The target was a YbjN domain-containing protein from a Pseudomonadota bacterium, or possibly one domain of that protein. Its site spanned several strands, the loops around them and a stretch of helix, with nonpolar patches lying among charged and polar side chains.

Target sequence: MDGYALNLDSAKAWCERNNIPYLFSEALNQIAIPRGKDQRWMIRIIPRADRKMCTMVMPIPLKVPQDRYDVVREAITLANSTIFMGAWVLNSSKGEVYFRVTVPTEEVLYSDNSMRFLLQVIIGTVERMGEGLRKIVQEGADVSAIRQVAAAKPD

Starting binder, a 65-residue minibinder: MTKEELLELVKTFNEDGKKSIAEFTPDEDTQRDFRKDIYKFYRAVLLEKGFLTEEEVDELEKEFL

Folding the sequences together gives this model.
Amino acid sequence: MDGYALNLDSAKAWCERNNIPYLFSEALNQIAIPRGKDQRWMIRIIPRADRKMCTMVMPIPLKVPQDRYDVVREAITLANSTIFMGAWVLNSSKGEVYFRVTVPTEEVLYSDNSMRFLLQVIIGTVERMGEGLRKIVQEGADVSAIRQVAAAKPD
Amino acid sequence: MTKEELLELVKTFNEDGKKSIAEFTPDEDTQRDFRKDIYKFYRAVLLEKGFLTEEEVDELEKEFL
């Protein structure tokens, strides 16, 4: 398949070609892809046409109490320093944490393989680092826990 | 996607996805807020496609959140 511009229509077509169940809402102006075991995760594909970008976000179910914001900021800084694509984000006004990849849409073509790669980066990073974040927030683990890859598990 | 396929995804989320979220975080308020955010997409699609009425999705929300 030749390259295509990334927008809501091409992302829907990509999902359909690859038999990926997805939700599309005009009211929310985005696609949601349920992912992970039993569809507990949702990757949101959010066009930002006015900025010539597309944002892909995977929220995780953590609420960071205010007294742990500094520890989470340190953990995110460590994690982001090792990540080649995307970033962990703390929304400190709400205590919410998510992983985000934003890509350009102007004068850039995407393929089914590059779309798969982008989603795999998001899923893989959350699977690799999400448990460490949970332990830091909920169990008081050291910030180094975010960099503990699940190396005992294949892939 | 048919109405039956979409409702099966919602059922899978309610039966298995809620359990998977709980395995990740024990905080029930966080679990509920996260489930509400996910259900928001299912609700929007169910209404936009005309598969359920507002009353029907409100009742479904009570059963799954």

All structures and binding effects described here were computed, and none was measured.

The binder met the target mainly through two helices. On the first, Asp16, Gly17 and Ser20 lay along the target loop bearing Asp38, while Phe24 sat among the target's Trp41, Pro61, Leu62, Gly130 and Arg134. On the second, Phe34 faced target residues Pro59 to Pro61, and Phe41, Tyr42 and Val45 covered the strand surface around the target's Leu23 and Met42. Binder Glu48 hydrogen-bonded to the target from Ser25 to Ala27. Each step was made on the template, meaning the best design up to that point, and compared with it.

Step 1 was Phe24→Arg, and the predicted effect was strongly negative. The phenylalanine had filled a largely nonpolar pocket lined by the target's Trp41, Pro61 and Leu62. With arginine, the binder could not be placed reliably, so there were no new contacts to read. A positive charge was probably a poor fit for that lining, especially beside the target's Arg134. The template was unchanged.

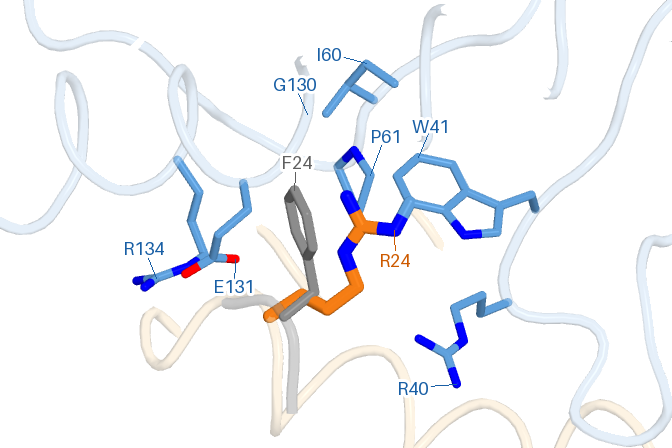
Phe24→Arg near the target's Trp41, Pro61 and Arg134, with the old side chain in gray, the new one in orange and target residues in blue. Only one of the repeated predictions is pictured each time, with dashes for its possible hydrogen bonds; only those that persist from model to model count as bonds in the text.

Step 2 combined Thr12→Asn with Phe34→Pro, for another large negative predicted effect. Thr12 had only grazed the target's Asp38 and Gln39, whereas Phe34 had rested against its Pro59, Ile60 and Pro61. No dependable complex emerged, and the pair was dropped. Proline was the likelier cause, since it removes the aromatic ring and tends to disrupt a helix, but it was not tested alone.

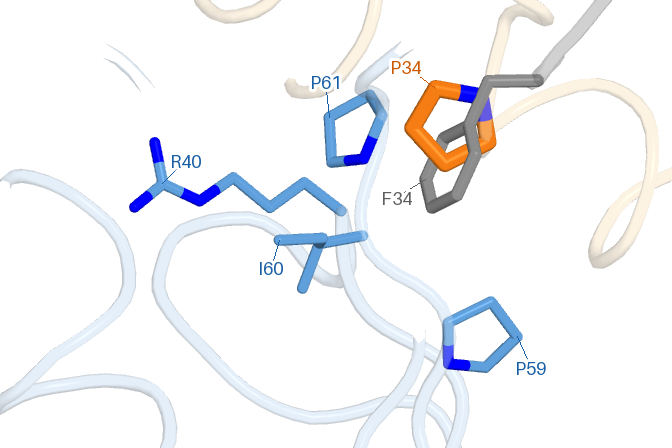
Phe34→Pro, with the variant laid onto the earlier design's pose beside the target's Pro59, Ile60 and Pro61.

In step 3, Met1→Phe and Leu9→Met had a negative predicted effect. At the binder's N-terminus, phenylalanine settled against the target's Pro21 and Tyr22, where methionine had only brushed Tyr22. Met9 made faint contact with the target's Leu23, Pro34 and Gln39. Elsewhere, the backbone hydrogen bond from binder Gly17 to target Asp38 disappeared. These contacts did not clearly explain the decline, and neither substitution was kept.

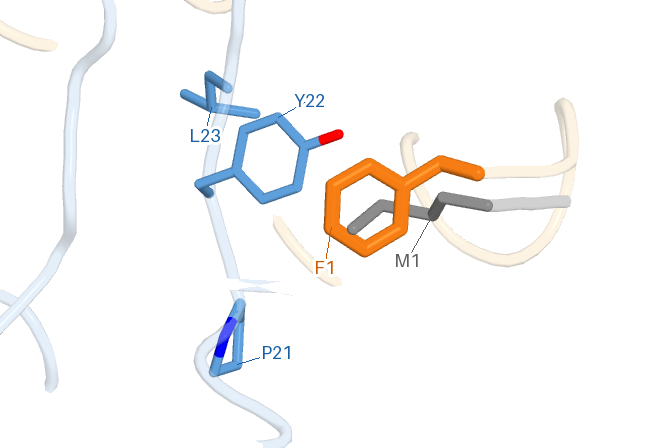
Met1→Phe beside the target's Pro21, Tyr22 and Leu23.

Step 4 introduced Leu9→Gln and Phe24→Leu, and the predicted effect was sharply negative. Position 9 stayed marginal. Leu24 retained the target's Trp41 and Pro61, met Arg40 and made a backbone hydrogen bond to Gln138, but no longer reached Leu62, Gly130 or Arg134. Binder Thr25 also came away from target Pro61, and the Gly17 hydrogen bond was lost, although binder Asp37 gained a salt bridge with target Arg44. Leucine may have been too small for the pocket, though its share of the loss was not isolated. The starting design remained the template.

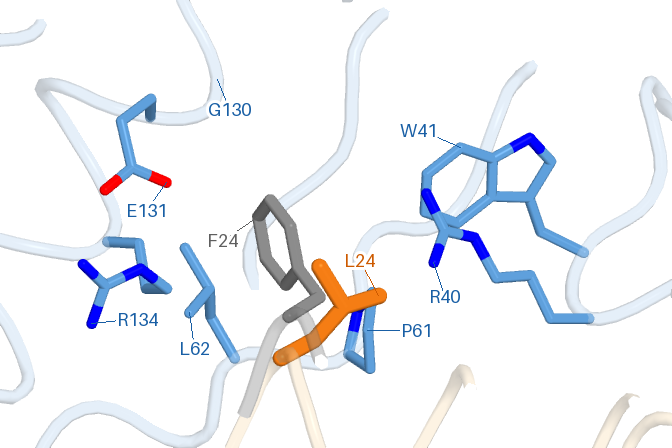
Phe24→Leu among the target's Arg40, Trp41, Pro61, Leu62 and Arg134.

Step 5, Phe34→His, gave a positive predicted effect. The histidine kept contact with the target's Pro61, gave up Pro59 and Ile60, and hydrogen-bonded to the backbone of Arg40. This suggested that the position suited a ring able to pair with nearby target backbone. Elsewhere, binder Glu23 gained a salt bridge with target Lys37, and binder Met1 and Leu9 settled against target Tyr22 and Pro21, respectively. The hydrogen bonds from binder Gly17 to target Asp38 and from binder Tyr42 to target Gln39 were lost, so neither appeared essential. This variant became the template.

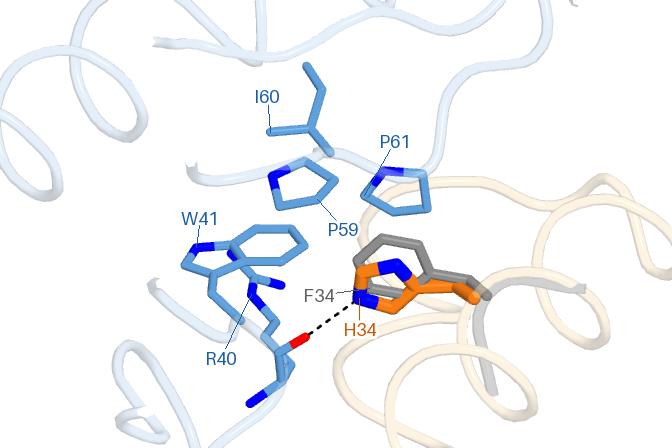
Phe34→His near the target's Arg40, Pro59, Ile60 and Pro61.

For step 6, Met1→Gln with Phe24→Tyr, the predicted effect was negative. Gln1 traded nonpolar contact with the target's Pro21 and Tyr22 for a hydrogen bond to the Tyr22 backbone. Tyr24 kept the phenylalanine's neighbors, added target Ile60 and hydrogen-bonded to the Gly130 backbone, while the backbone bond from position 24 to target Arg134 went. The Gly17 hydrogen bond returned, but binder Glu23 lost its salt bridge and binder Tyr42 left target Met42. The new polar contacts apparently did not repay these losses, and both substitutions were discarded.

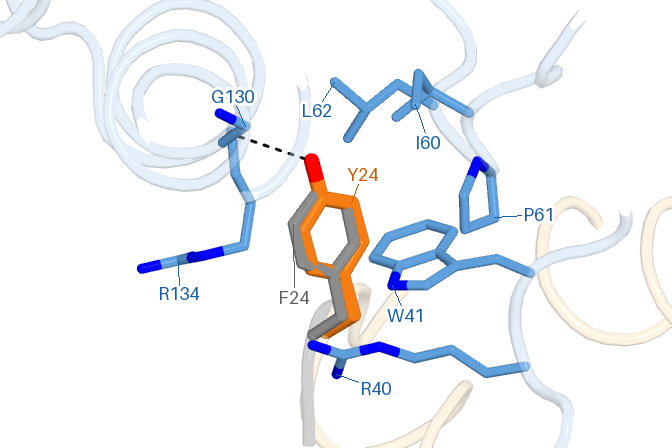
Phe24→Tyr among the target's Trp41, Ile60, Pro61, Gly130 and Arg134.

Step 7 brought together Phe24→His, Ala44→Ile and Glu48→Met. Their predicted effect was strongly negative, and the binder's position became uncertain. Histidine offered the pocket a smaller, more polar ring, and isoleucine added bulk where alanine had skimmed the target's Ser25 and Leu28. Methionine could not reproduce the glutamate's hydrogen bonds to target Ser25 and the backbone of Glu26 and Ala27. Any of these might have contributed, and the template stood.

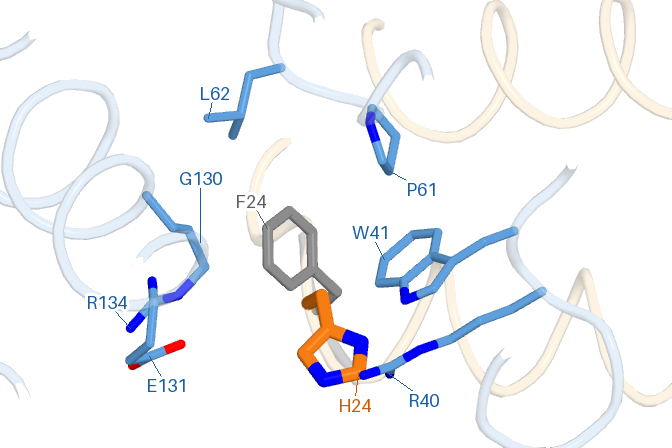
Phe24→His, with the variant laid onto the earlier design's pose near the target's Trp41, Pro61, Leu62 and Arg134.

Step 8 was Phe41→Tyr, whose predicted effect was essentially neutral. The ring still lay against the target's Leu28, Gln30, Ala32, Met42 and Arg44. Its hydroxyl added hydrogen bonds to Gln30 and Arg44, and binder Asp37 formed a salt bridge with the same arginine. Such bonds may merely have replaced ones these polar groups would otherwise make with water. The substitution was not carried forward.

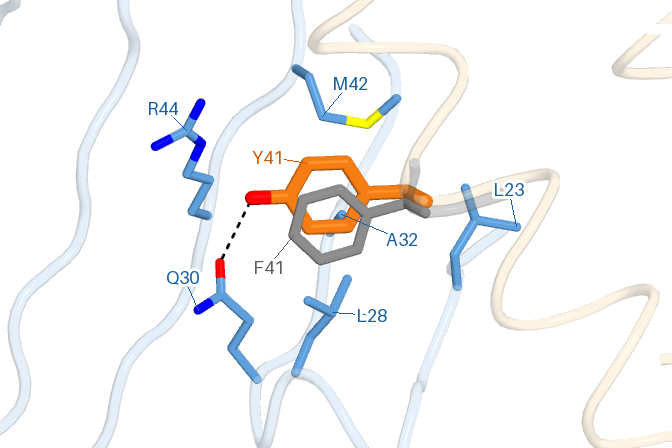
Phe41→Tyr beside the target's Leu28, Gln30, Met42 and Arg44.

Glu23→Leu and Phe41→Lys followed in step 9, with a heavily negative predicted effect. No trustworthy arrangement of the complex was found. Leucine removed the charge that had paired with target Lys37, while lysine brought a positive charge to a mostly nonpolar patch beside target Arg44. Both were plausible liabilities, and the pair was set aside.

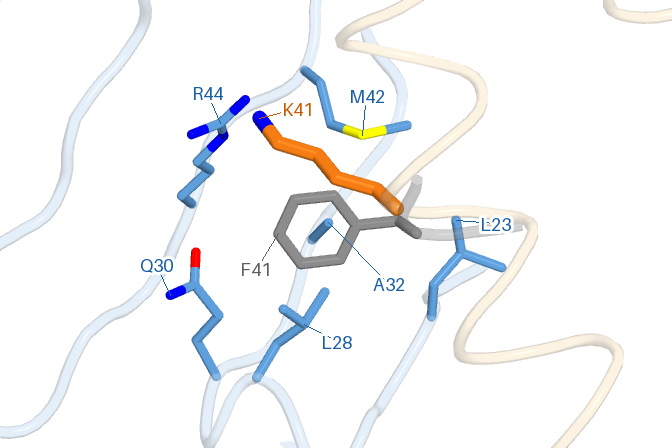
Phe41→Lys, with the variant laid onto the earlier design's pose near the target's Leu28, Ala32, Met42 and Arg44.

Step 10 joined Pro26→Tyr, Phe41→Tyr and Glu48→Leu. Here too the predicted effect was strongly negative, with no reliable binding position. Tyr41 had been tolerated alone, which pointed toward the other substitutions or the combination. Pro26, in a binder loop, had made only slight contact with target Gln138, whereas Glu48 had supplied hydrogen bonds that leucine could not. Loss of the glutamate was a reasonable suspect, though an unproven one. Nothing was kept.

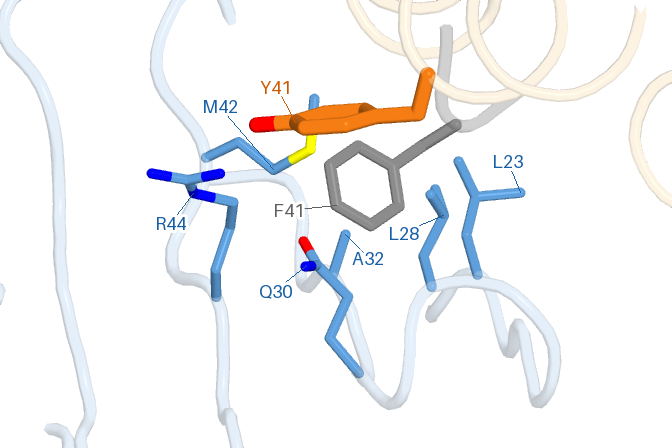
Phe41→Tyr near the target's Leu23, Gln30, Met42 and Arg44.

In step 11, Asp16→Lys and Phe41→Ile produced a positive predicted effect. Asp16 had sat close to the target's Asp38, like charge against like charge. Lysine kept the contact without that repulsion, although no salt bridge appeared. Ile41 retained the target's Ala32 and Arg44, left Leu28, Gln30 and Met42, and reached Leu23. Binder Lys40 also ceased to sit close to target Arg44. Relief of charge repulsion and a good aliphatic fit could both have helped, and the two substitutions entered the template together.

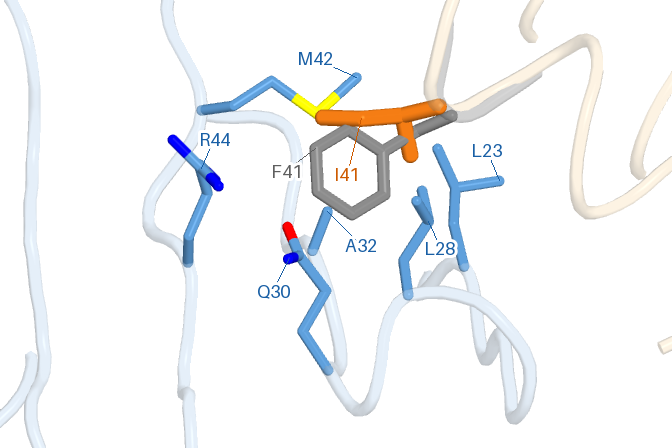
Phe41→Ile beside the target's Leu23, Ala32 and Arg44.

Step 12 changed the same positions, with Lys16→Met and Ile41→His, and the predicted effect was markedly negative. Met16 still touched target Asp38 but offered no complementary charge. His41 contacted more of the strand surface than isoleucine had, yet it laid a polar ring over the target's Leu23, Ala32 and Met42. Binder Lys40 again approached target Arg44, binder Glu48 lost its hydrogen bond to target Ser25, and binder Met1 left target Tyr22. Broader contact evidently did not ensure a better design, and the template kept Lys16 and Ile41.

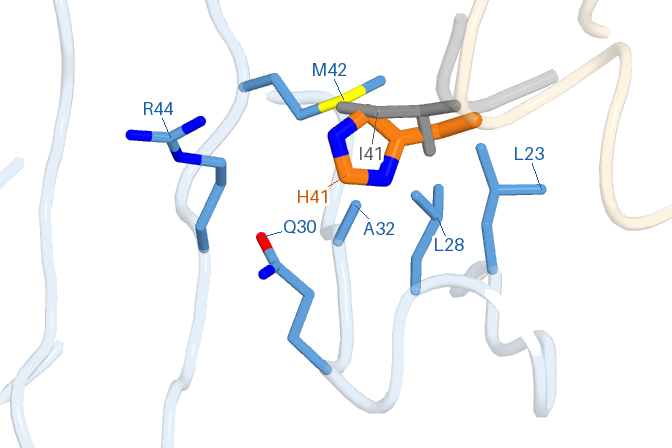
Ile41→His among the target's Leu23, Leu28, Gln30, Met42 and Arg44.

Step 13 comprised Ser20→Ala, Pro26→Asn and His34→Tyr, and its predicted effect was positive. Ala20 gave up the serine's side-chain hydrogen bonds and its contact with target Asp38, but stayed against Lys37 and Arg40 and kept a backbone bond to Arg40. Asn26, like the proline, scarcely reached target Gln138. Tyr34 lay against the target's Trp41, Pro59, Ile60 and Pro61, and hydrogen-bonded to the Pro59 backbone in place of the histidine's bond to Arg40. It thus seemed to unite the broad contact of phenylalanine with the polar anchoring of histidine, though it could not be credited alone. Binder Ile21 gained contact with target Pro61, while binder Asp37 came near the like-charged target Glu96. All three substitutions passed into the template.

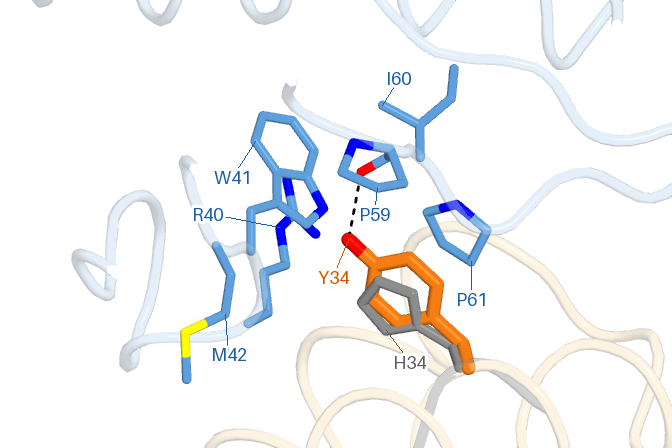
His34→Tyr beside the target's Trp41, Pro59, Ile60 and Pro61.

Val45→Arg, in step 14, had a large negative predicted effect. The valine had rested on the target's Leu23. Arginine abandoned that contact for the target's Phe24 and brought its charge close to the target's Lys12. Lost nonpolar contact and new repulsion probably outweighed the easing of the approach between binder Asp37 and target Glu96. Valine was retained.

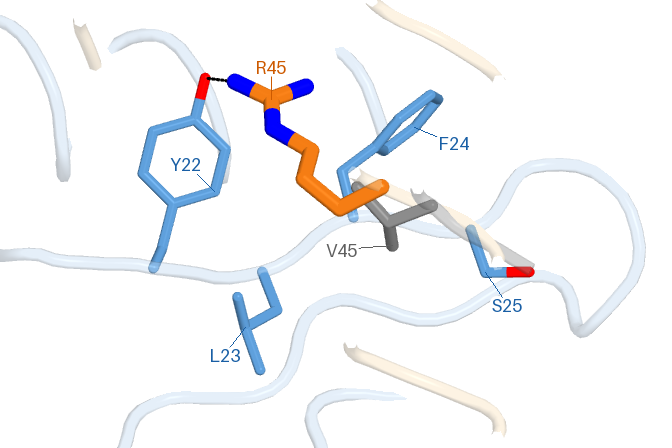
Val45→Arg near the target's Leu23, Phe24 and Ser25.

Step 15 was Phe24→Glu in the binder, and the predicted effect was steeply negative. Glutamate formed a salt bridge with target Arg40, hydrogen-bonded to Trp41 and still touched Pro61, but it lost Leu62, Gly130 and Arg134. Binder Ala20 also lost its backbone bond to target Arg40, and binder Tyr34 left target Trp41. Even a well-paired charge apparently could not replace the ring that filled this pocket, so the template stayed as it was.

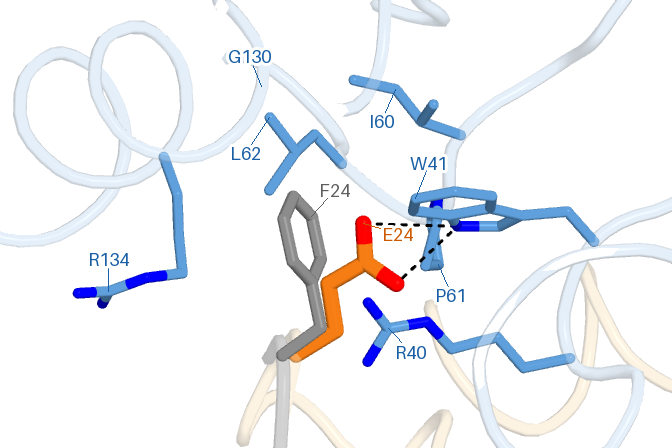
Phe24→Glu among the target's Arg40, Trp41, Pro61 and Arg134.

With Leu6→Phe, Phe24→Tyr and Tyr42→Ser in step 16, the predicted effect was strongly negative. Leu6 had grazed target Leu23, and Phe6 found no lasting partner. Tyr24 kept most of the pocket but lost target Gly130. Ser42 was too short to cover the target's Leu23 and Met42 as tyrosine had. Binder Phe13 gained contact with that patch, while binder Met1 and Leu9 came away from the target's Pro21 and Tyr22 region. Weaker coverage by position 42 may have mattered, but the causes could not be separated, and the variant was discarded.

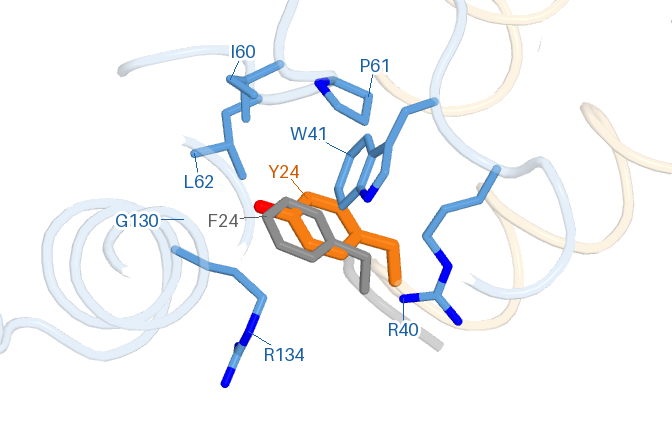
Phe24→Tyr near the target's Trp41, Pro61, Leu62, Gly130 and Arg134.

The best design overall was the template from step 13, which differed from the start by Asp16→Lys, Ser20→Ala, Pro26→Asn, Phe34→Tyr and Phe41→Ile. The cumulative predicted effect was strongly positive, and the interface was modelled with confidence.

Final binder: MTKEELLELVKTFNEKGKKAIAEFTNDEDTQRDYRKDIYKIYRAVLLEKGFLTEEEVDELEKEFL

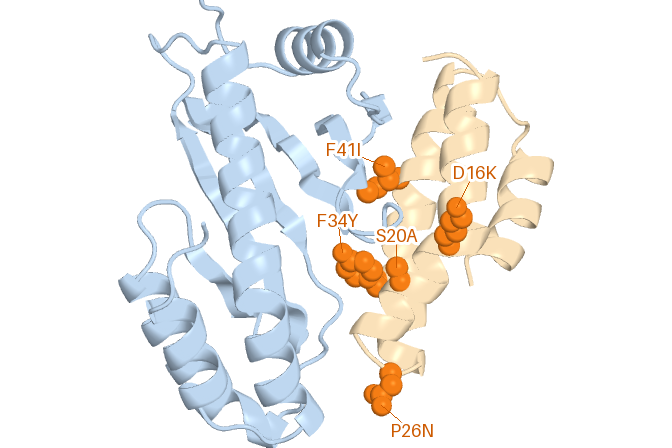
The whole final complex, with the target in pale blue, the binder in pale orange and side chains that differ from the start as orange spheres.

The predictions favored a binder that covered two largely nonpolar regions of this target. Around the target's Trp41 and Pro61, they favored phenylalanine at binder position 24. Either charge there was strongly negative on its own, and every variant carrying leucine, histidine or tyrosine there also fell behind, though always alongside other substitutions. At neighboring position 34 they favored a ring that could hydrogen-bond to target backbone, with tyrosine in the best design. Over the target's Leu23, Ala32 and Met42, they favored mainly nonpolar side chains at binder positions 38, 41, 42 and 45, with isoleucine at 41 and compact valine at 45.

Around these regions, the favored design placed Lys16 by target Asp38, a small Ala20 against the target's Lys37 and Arg40, Glu23 opposite target Lys37, and Glu48 along the target's Ser25 to Ala27, although none of these was tested alone. The predictions argued against charge at positions 24 and 45 and, less directly, against lysine or histidine at 41, serine at 42, proline within the second helix and nonpolar replacements for Glu48. Extra hydrogen bonds or salt bridges were not enough by themselves, particularly when they came at the cost of nonpolar fit.